# Mutating an antibody Fv against a bacterial ABM domain protein

The target was a bacterial protein containing an ABM domain. The site spanned a helical stretch, the following loop and neighboring strands.

Target sequence: MYAVFRETTYAPERPIQDAPEFVEFDRLHAGRPGYRGTVVTDVGDGRHLTMTLWATADDMHAAREALGPAIGKLLGPLMTAPSVLLGTGPVVVNDLLEAAAADGDIR

Starting Fv: VH: QVQLQESGPGLVAPSQSLSITCTVSGFSLTDYAVNWVRQPPGKGLEWLGMILFNDIKLYNSALKSRLSISKDNSKSQVFLKMNSLHTDDTARYYCARSLQEDLDYWGQGTTLTVSS VL: DIVLTQSPASLSASVGETVTITCRASGNVNSALAWYQQKQGKSPQLLVYYASKLADGVPSRFSGSGSGTQYSLKINSLQPEDFGSYYCQHARNFLWTFGGGTKLEIK

Here is the predicted structure of the unmutated complex.
């Protein structure tokens, strides 16, 4: 499992989770092969810290290539600063795997 | 096919202004950022600035007071303007596309000579 | 500002040799580091991004590695077309900077 951490700054006047453009981007993002989840945290002044989990580093790189135009088209109008890569690497500890169990048919 | 092509004046006198146009094809300026990079003769690469898909502009801090980047999305053109030229501004000027942190496609560059 | 220091500044090698070029950052660039090849009289071309991912069409004899402040480009079994200049570049924060370059010449 591989993670990518980014900081993205959006216009602070409205919650991004309510913007149709963000919702559509999130849908496209979640549809990529190897997607394992995203956490987006509002840390003030429009700054959002994003962690995205991928099954493999190759899945992450393929998603970057496939979603490039969608970032410009959908997220671009919401952004007030360039996105910044904070880090990327293999996941060495993950205590957040409950989402994978929830996808199964578990009683 | 992604392409970028620079066009500029070639020769300019000191203290005048530079205007270079980058014409792009094979992608939309609403989807990708365009960067300006220069290379003095026999020297390395220097990043000048960029314009993002949403018109956010960033500049090299050492040159910021002299630089202006703009674009026309409908014409697929990006413009670099630089004021108060010195002979040290003699260089090959490139435009290059970026999506995030790297410059994946480059133009051929256009040479600017600043000479009296 | 983060400064990139490449070494060596120049290098002579024969076809078939293996070479390594280094890029030291004055601060952590979070693997937001790319490598470019510039053949004489030509524009730069992207070789590596995210420190270690080969760009499309780049031969597997090229490899990038490193993290934090220390990065390397390795070229196995040099070919005649590999001679030229190599630049590292970081994209940390909103300031992009190139290293000073390494000229690779035929011995």
């Amino acid at each position: 499992m591989y993670a990518v951490f980014r900081e993205t700054t959006y216009a602070p006047e409205r919650p991004i989770q309510d913007a149709p453009e963000f919702v559509e981007f999130d849908r496209l993002h979640a549809g990529r092969p190897g997607y394992r989840g995203t956490v987006v945290t509002d840390v003030g002044d429009g700054r959002h810290l994003t962690m995205t989990l991928w099954a493999t580093a190759d899945d992450m790189h393929a998603a970057r290539e496939a979603l490039g135009p969608a970032i410009g088209k959908l997220l671009g109008p919401l952004m007030t600063a360039p996105s910044v890569l904070l880090g990327t690497g293999p996941v060495v500890v993950n205590d957040l795997l409950e989402a994978a169990a929830a996808d199964g048919d578990i009683r | 096919q992604v392409q970028l092509q620079e066009s500029g004046p070639g020769l300019v006198a000191p203290s005048q202004s530079l205007s270079i146009t980058c014409t792009v094809s094979g992608f939309s300026l609403t989807d990708y950022a365009v960067n300006w990079v220069r290379q003095p003769p026999g020297k390395g690469l220097e990043w000048l600035g960029m314009i993002l898909f949403n018109d956010i502009k960033l500049y090299n801090s050492a040159l910021k007071s002299r630089l202006s980047i703009s674009k026309d999305n409908s014409k697929s053109q990006v413009f670099l303007k630089m004021n108060s030229l010195h002979t040290d501004d003699t260089a090959r000027y490139y435009c290059a596309r970026s999506l995030q942190e790297d410059l994946d496609y480059w133009g051929q560059g256009t040479t600017l000579t600043v000479s009296s | 500002d983060i400064v990139l220091t490449q070494s060596p500044a120049s290098l002579s090698a024969s076809v078939g040799e293996t070479v390594t070029i280094t890029c030291r950052a004055s601060g952590n660039v979070n693997s937001a580091l790319a490598w470019y090849q510039q053949k004489q009289g030509k524009s730069p071309q992207l070789l590596v991004y995210y420190a270690s991912k080969l760009a499309d069409g780049v031969p597997s004899r090229f490899s990038g590695s490193g993290s934090g402040t220390q990065y390397s480009l390795k070229i196995n079994s040099l070919q005649p077309e590999d001679f030229g200049s190599y630049y590292c570049q970081h994209a940390r924060n909103f300031l992009w900077t190139f290293g000073g370059g390494t000229k690779l010449e035929i011995k």

Binder residues are labelled HC (heavy chain) or LC (light chain), unlabelled residues belong to the target, and numbering is sequential along each chain. All structures and outcomes were computed, with effects judged at the modelled interface rather than measured. Each candidate was built from and compared with the current lead, initially the starting Fv.

## 1. HC L58K, L99Y and D102Y

These mutations were strongly disfavored by the calculation. HC Leu58 had rested against Pro82, HC Leu99 against Gly68, and HC Asp102 had paired with Arg64. The candidate could not be placed reliably, but tyrosine cannot supply that salt bridge, and lysine probably suited the nonpolar proline poorly.

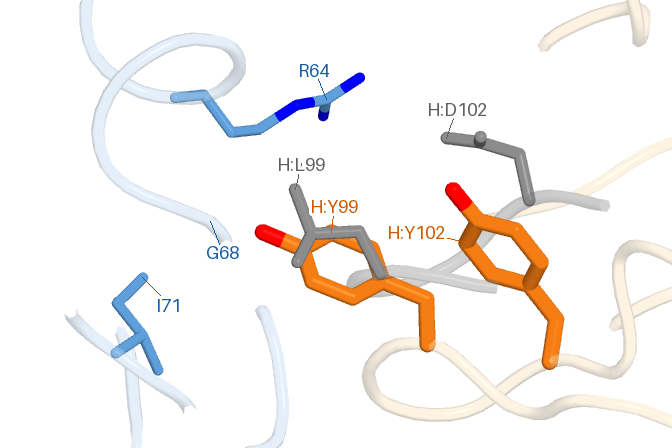
HC L99Y and D102Y near Arg64, Gly68 and Ile71, with old side chains gray, new ones orange and target residues blue. Each close-up shows one of several predicted models, with close polar atoms joined by dashes; the text goes by what most predictions agree on, which may be fewer bonds.

## 2. HC L99N, D102E and D104N

This combination was predicted to strengthen binding and became the current lead. In CDR-H3, HC Glu102 kept the Arg64 salt bridge, HC Asn99 only brushed Arg64 and Gly68, and position 104 still lacked steady contact. Arg64 lost its packing with LC Tyr49 but gained a salt bridge from HC Glu101 and a hydrogen bond from LC Tyr50, which also reached Thr88. This richer polar network may explain the gain.

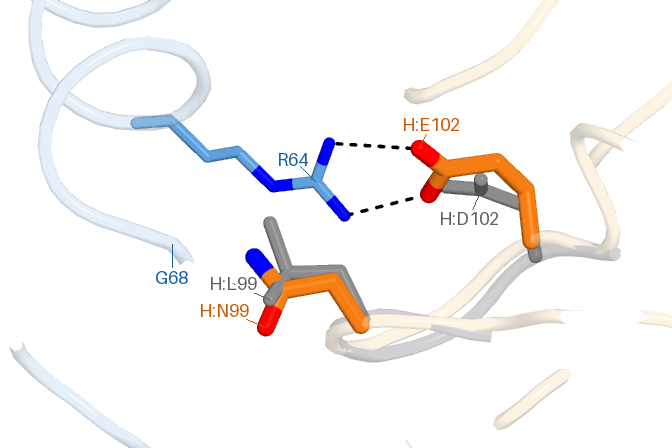
HC L99N and D102E beside Arg64 and Gly68.

## 3. HC N99Q and E101N, LC R92P

The modelled interaction became much weaker, with no dependable placement. HC Glu101 had bridged Arg6 and Arg64, which neutral asparagine cannot do by charge. HC Asn99 and LC Arg92 had made only light contacts, though proline could also have distorted CDR-L3.

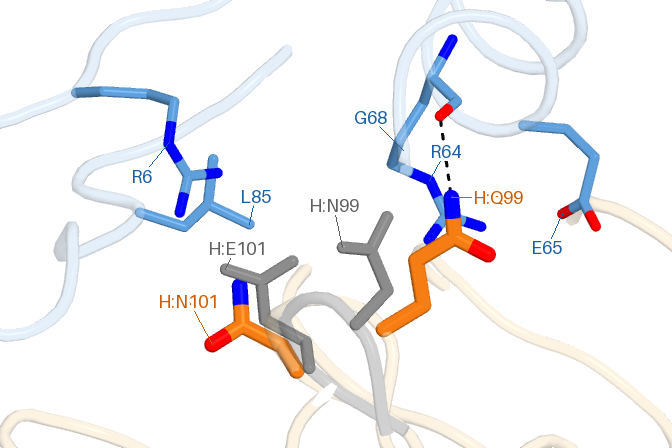
HC E101N and N99Q with Arg6, Arg64, Glu65, Gly68 and Leu85.

## 4. HC D31N and Y32D

This CDR-H1 pair was predicted to be very harmful, and its binding geometry was uncertain. Both original residues had lain against Pro69, and HC Asp31 had also paired with Lys73. Losing that charge and the neighboring aromatic ring were both plausible causes.

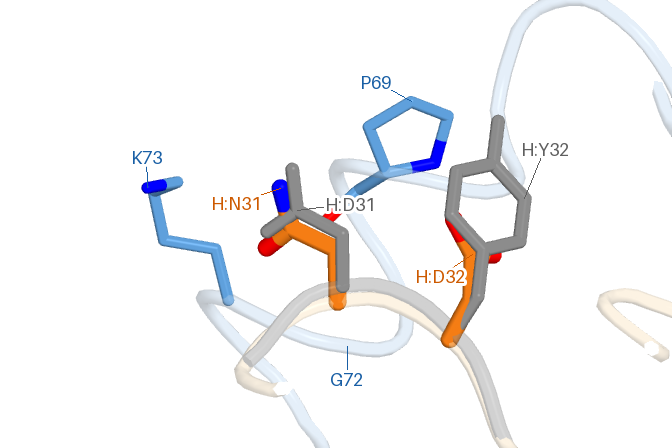
HC D31N and Y32D, overlaid on the earlier design's pose, near Pro69, Gly72 and Lys73.

## 5. LC N30G and S31T

The candidate was predicted to bind more tightly and became the current lead. LC Gly30 gave up the asparagine's packing and backbone hydrogen bond at Leu86. However, LC Thr31 hydrogen-bonded to both the backbone and side chain of Thr88, which serine had merely grazed. HC Asn99 also gained a hydrogen bond to Glu65, and LC Arg92 settled against Leu86. The new contacts apparently outweighed the loss.

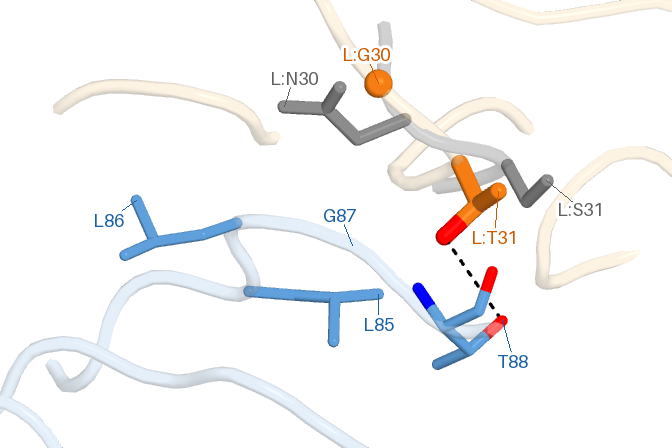
LC N30G and S31T along Leu85, Leu86, Gly87 and Thr88.

## 6. HC D31Y and Q100S, LC R92V

The calculation strongly disfavored this set and yielded no trustworthy arrangement. HC Asp31 had contacted Pro69, LC Arg92 had contacted Leu86, and HC Gln100 had skimmed Arg6, Arg64 and Ile71. Added bulk beside the helix or shorter side chains elsewhere might have been responsible.

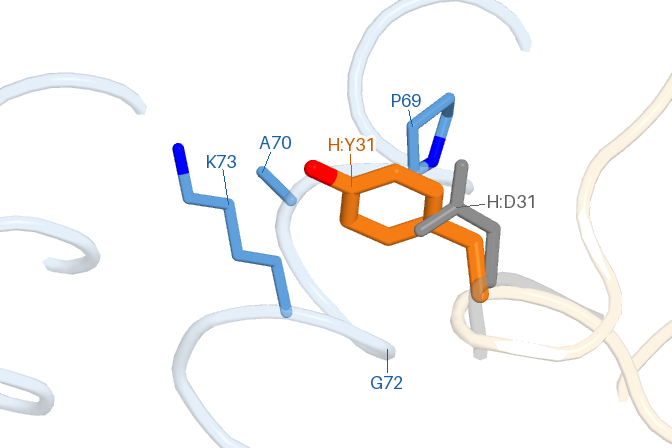
HC D31Y, overlaid on the earlier design's pose, near Pro69, Ala70, Gly72 and Lys73.

## 7. HC Y32M, LC R92I and F94V

Predicted binding weakened sharply. HC Met32 still met Pro69, LC Ile92 added Leu85 to the Leu86 contact, and LC Tyr49 gained a hydrogen bond to Glu65. But where LC Phe94 had covered Ala81, Pro82 and Val84, valine only just reached Val84. The lost aromatic surface was a likely contributor.

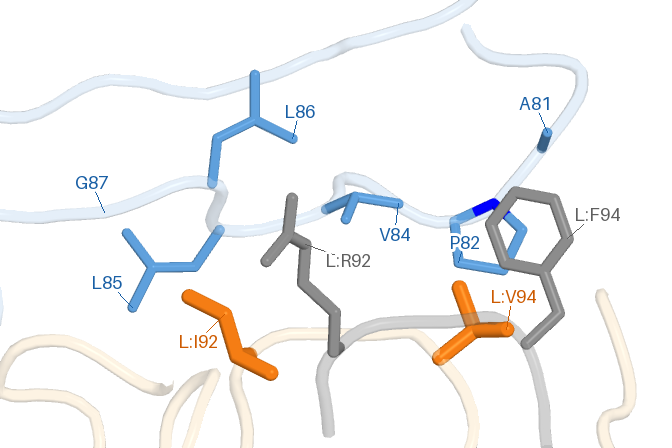
LC R92I and F94V against Ala81, Pro82 and Val84 through Gly87.

## 8. HC L52S, LC T31L

This candidate was predicted to bind far more weakly and could not be positioned with confidence. Serine offered less nonpolar surface than HC Leu52 had presented to Pro82, while leucine lacked the hydroxyl with which LC Thr31 could hydrogen-bond to Thr88. Either loss could have mattered.

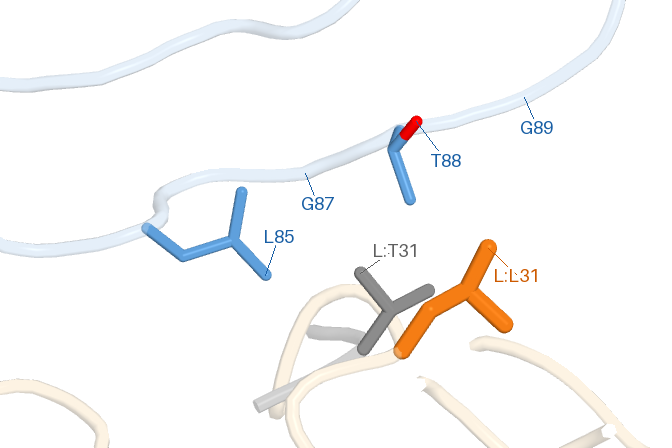
LC T31L near Leu85, Gly87, Thr88 and Gly89.

## 9. HC Y32I, F53S and N99Q

Together these were predicted to weaken binding greatly. HC Ile32 lost Pro69, and HC Ser53 traded the phenylalanine's packing across Gly72, Gly76 and Met79 for a hydrogen bond to the Gly72 backbone. HC Gln99 still bonded to Arg64 and Glu65, the latter now at its backbone. Glycines leave a helix surface open to flat rings, so lost aromatic packing was a plausible cause.

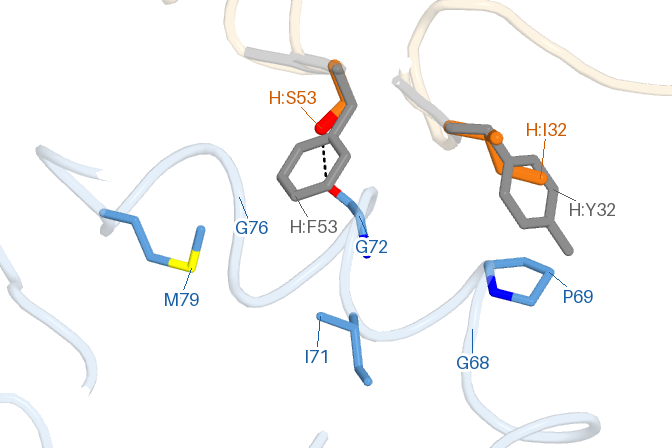
HC F53S and Y32I with Gly68, Pro69, Ile71, Gly72, Gly76 and Met79.

## 10. HC D31Y and Y32A

The modelled interaction was much weaker, and no clear pose emerged. Both original residues had touched Pro69. A tyrosine at HC position 31 apparently could not substitute for the one removed from position 32, or was itself unsuitable.

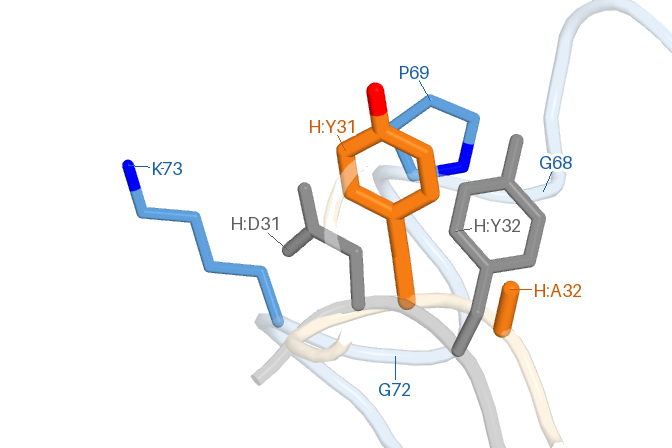
HC D31Y and Y32A near Gly68, Pro69, Gly72 and Lys73.

## 11. HC T30L and F53Y

These mutations were predicted to be harmless but brought no clear gain, so they were not kept. HC Tyr53 covered Gly72, Gly76 and Met79 as phenylalanine had, suggesting that either ring fitted. HC Leu30, like threonine, stayed at the fringe near Gly72 and Lys73.

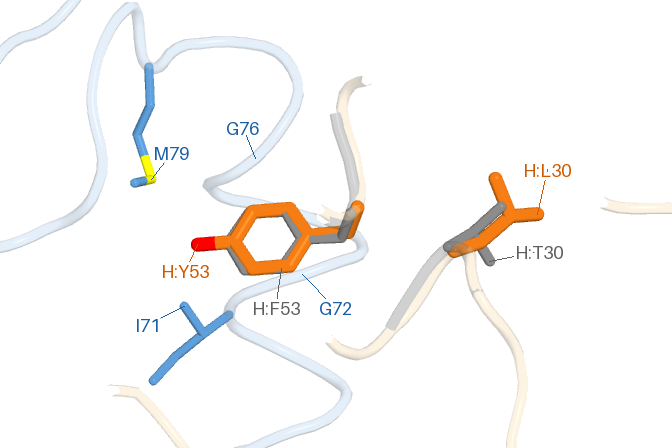
HC F53Y and T30L beside Ile71, Gly72, Gly76 and Met79.

## 12. HC I56T and L58P

This CDR-H2 pair was heavily disfavored by the calculation. HC Ile56 had lain against Thr80 and Ala81, whereas threonine met Pro82 instead. HC Pro58 kept little of the leucine's contact with Pro82. Reduced nonpolar coverage of the target loop, or backbone strain from the new proline, could explain the result.

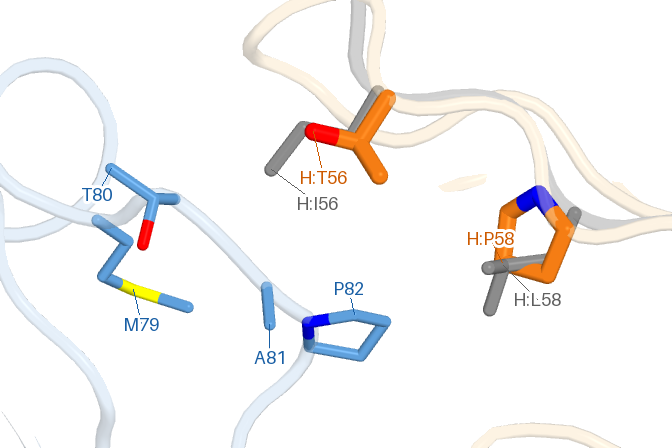
HC I56T and L58P along Met79, Thr80, Ala81 and Pro82.

## 13. HC L52G and Q100D, LC Y49F

The set was predicted to be very harmful and left the pose unresolved. Glycine removed the HC Leu52 side chain that had met Pro82. HC Gln100 and framework residue LC Tyr49 had only lightly touched the area around Arg64. Any benefit of another acid near the arginines was not evident in this combination.

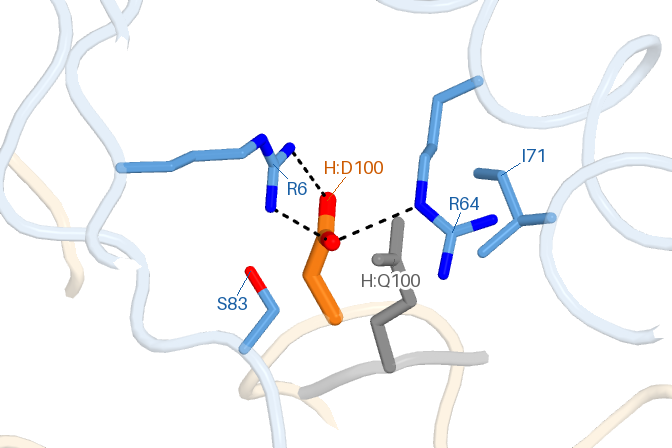
HC Q100D near Arg6, Arg64, Ile71 and Ser83.

## 14. HC F53H, Q100W and E102D

Much weaker binding was predicted. HC Trp100 made fuller contact than glutamine with Arg6, Arg64 and Ile71, including a hydrogen bond to the Arg64 backbone, and HC Asp102 kept the Arg64 salt bridge. However, the smaller, more polar HC His53 lost Met79, and HC Ile56 lost Ala81. Poorer loop packing may have contributed, though the contacts did not fully explain so large a drop.

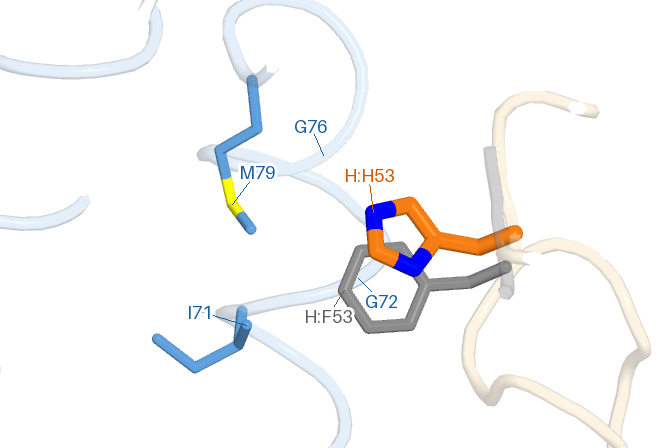
HC F53H with Ile71, Gly72, Gly76 and Met79.

## 15. LC A91S and L95P

This CDR-L3 pair was predicted to be helpful and became the current lead. Neither position contacted the target steadily before or after, and LC Phe94 lost its contact with Val84. The contacts therefore did not explain the gain, although proline may have stabilized the loop's shape.

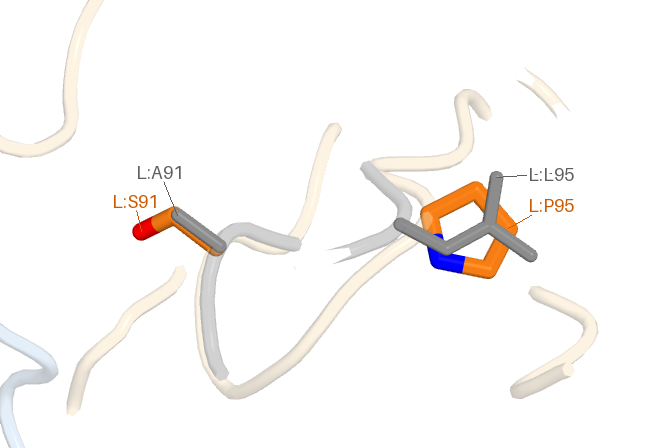
LC A91S and L95P, with no target residue close enough to be drawn.

## Final design and target preferences

Candidate 15 was the best overall, predicted to bind far more tightly than the starting Fv through a confidently modelled interface. It carried HC L99N, D102E and D104N with LC N30G, S31T, A91S and L95P.

Final Fv: VH: QVQLQESGPGLVAPSQSLSITCTVSGFSLTDYAVNWVRQPPGKGLEWLGMILFNDIKLYNSALKSRLSISKDNSKSQVFLKMNSLHTDDTARYYCARSNQEELNYWGQGTTLTVSS VL: DIVLTQSPASLSASVGETVTITCRASGNVGTALAWYQQKQGKSPQLLVYYASKLADGVPSRFSGSGSGTQYSLKINSLQPEDFGSYYCQHSRNFPWTFGGGTKLEIK

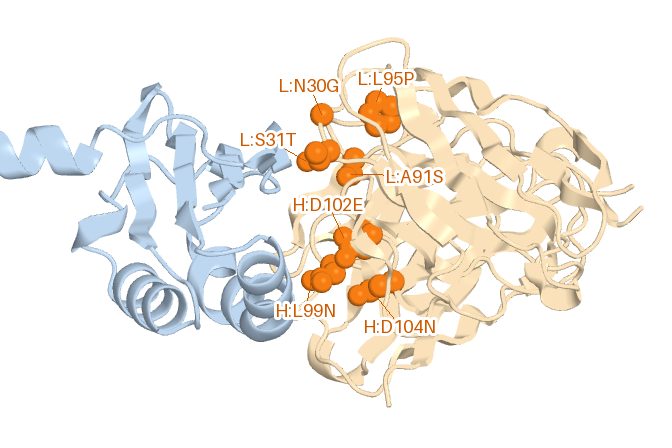
The final complex, with the target pale blue, the binder pale orange and side chains differing from the start as orange spheres.

Because mutations always came in groups, preferences at single positions remain inferences. Around Arg6 and Arg64, the predictions favored acids at HC 101 and 102, supported by HC Asn99 and LC Tyr50. At Thr88 they favored a small hydrogen-bonding residue, LC Thr31. LC Lys53 also paired with Asp58 in the final model.

Elsewhere they favored aromatic and nonpolar coverage: HC Tyr32 on Pro69, phenylalanine or tyrosine at HC 53 over Gly72, Gly76 and Met79, and HC Leu52, Ile56 and Leu58 with LC Phe94 around Thr80 through Pro82. HC Asn54 added hydrogen bonds to the Gly76 and Met79 backbone.

The changes to avoid, by these predictions, were neutralizing the acids facing Arg64, shrinking the aromatic rings, and placing small or polar side chains against the Pro82 loop.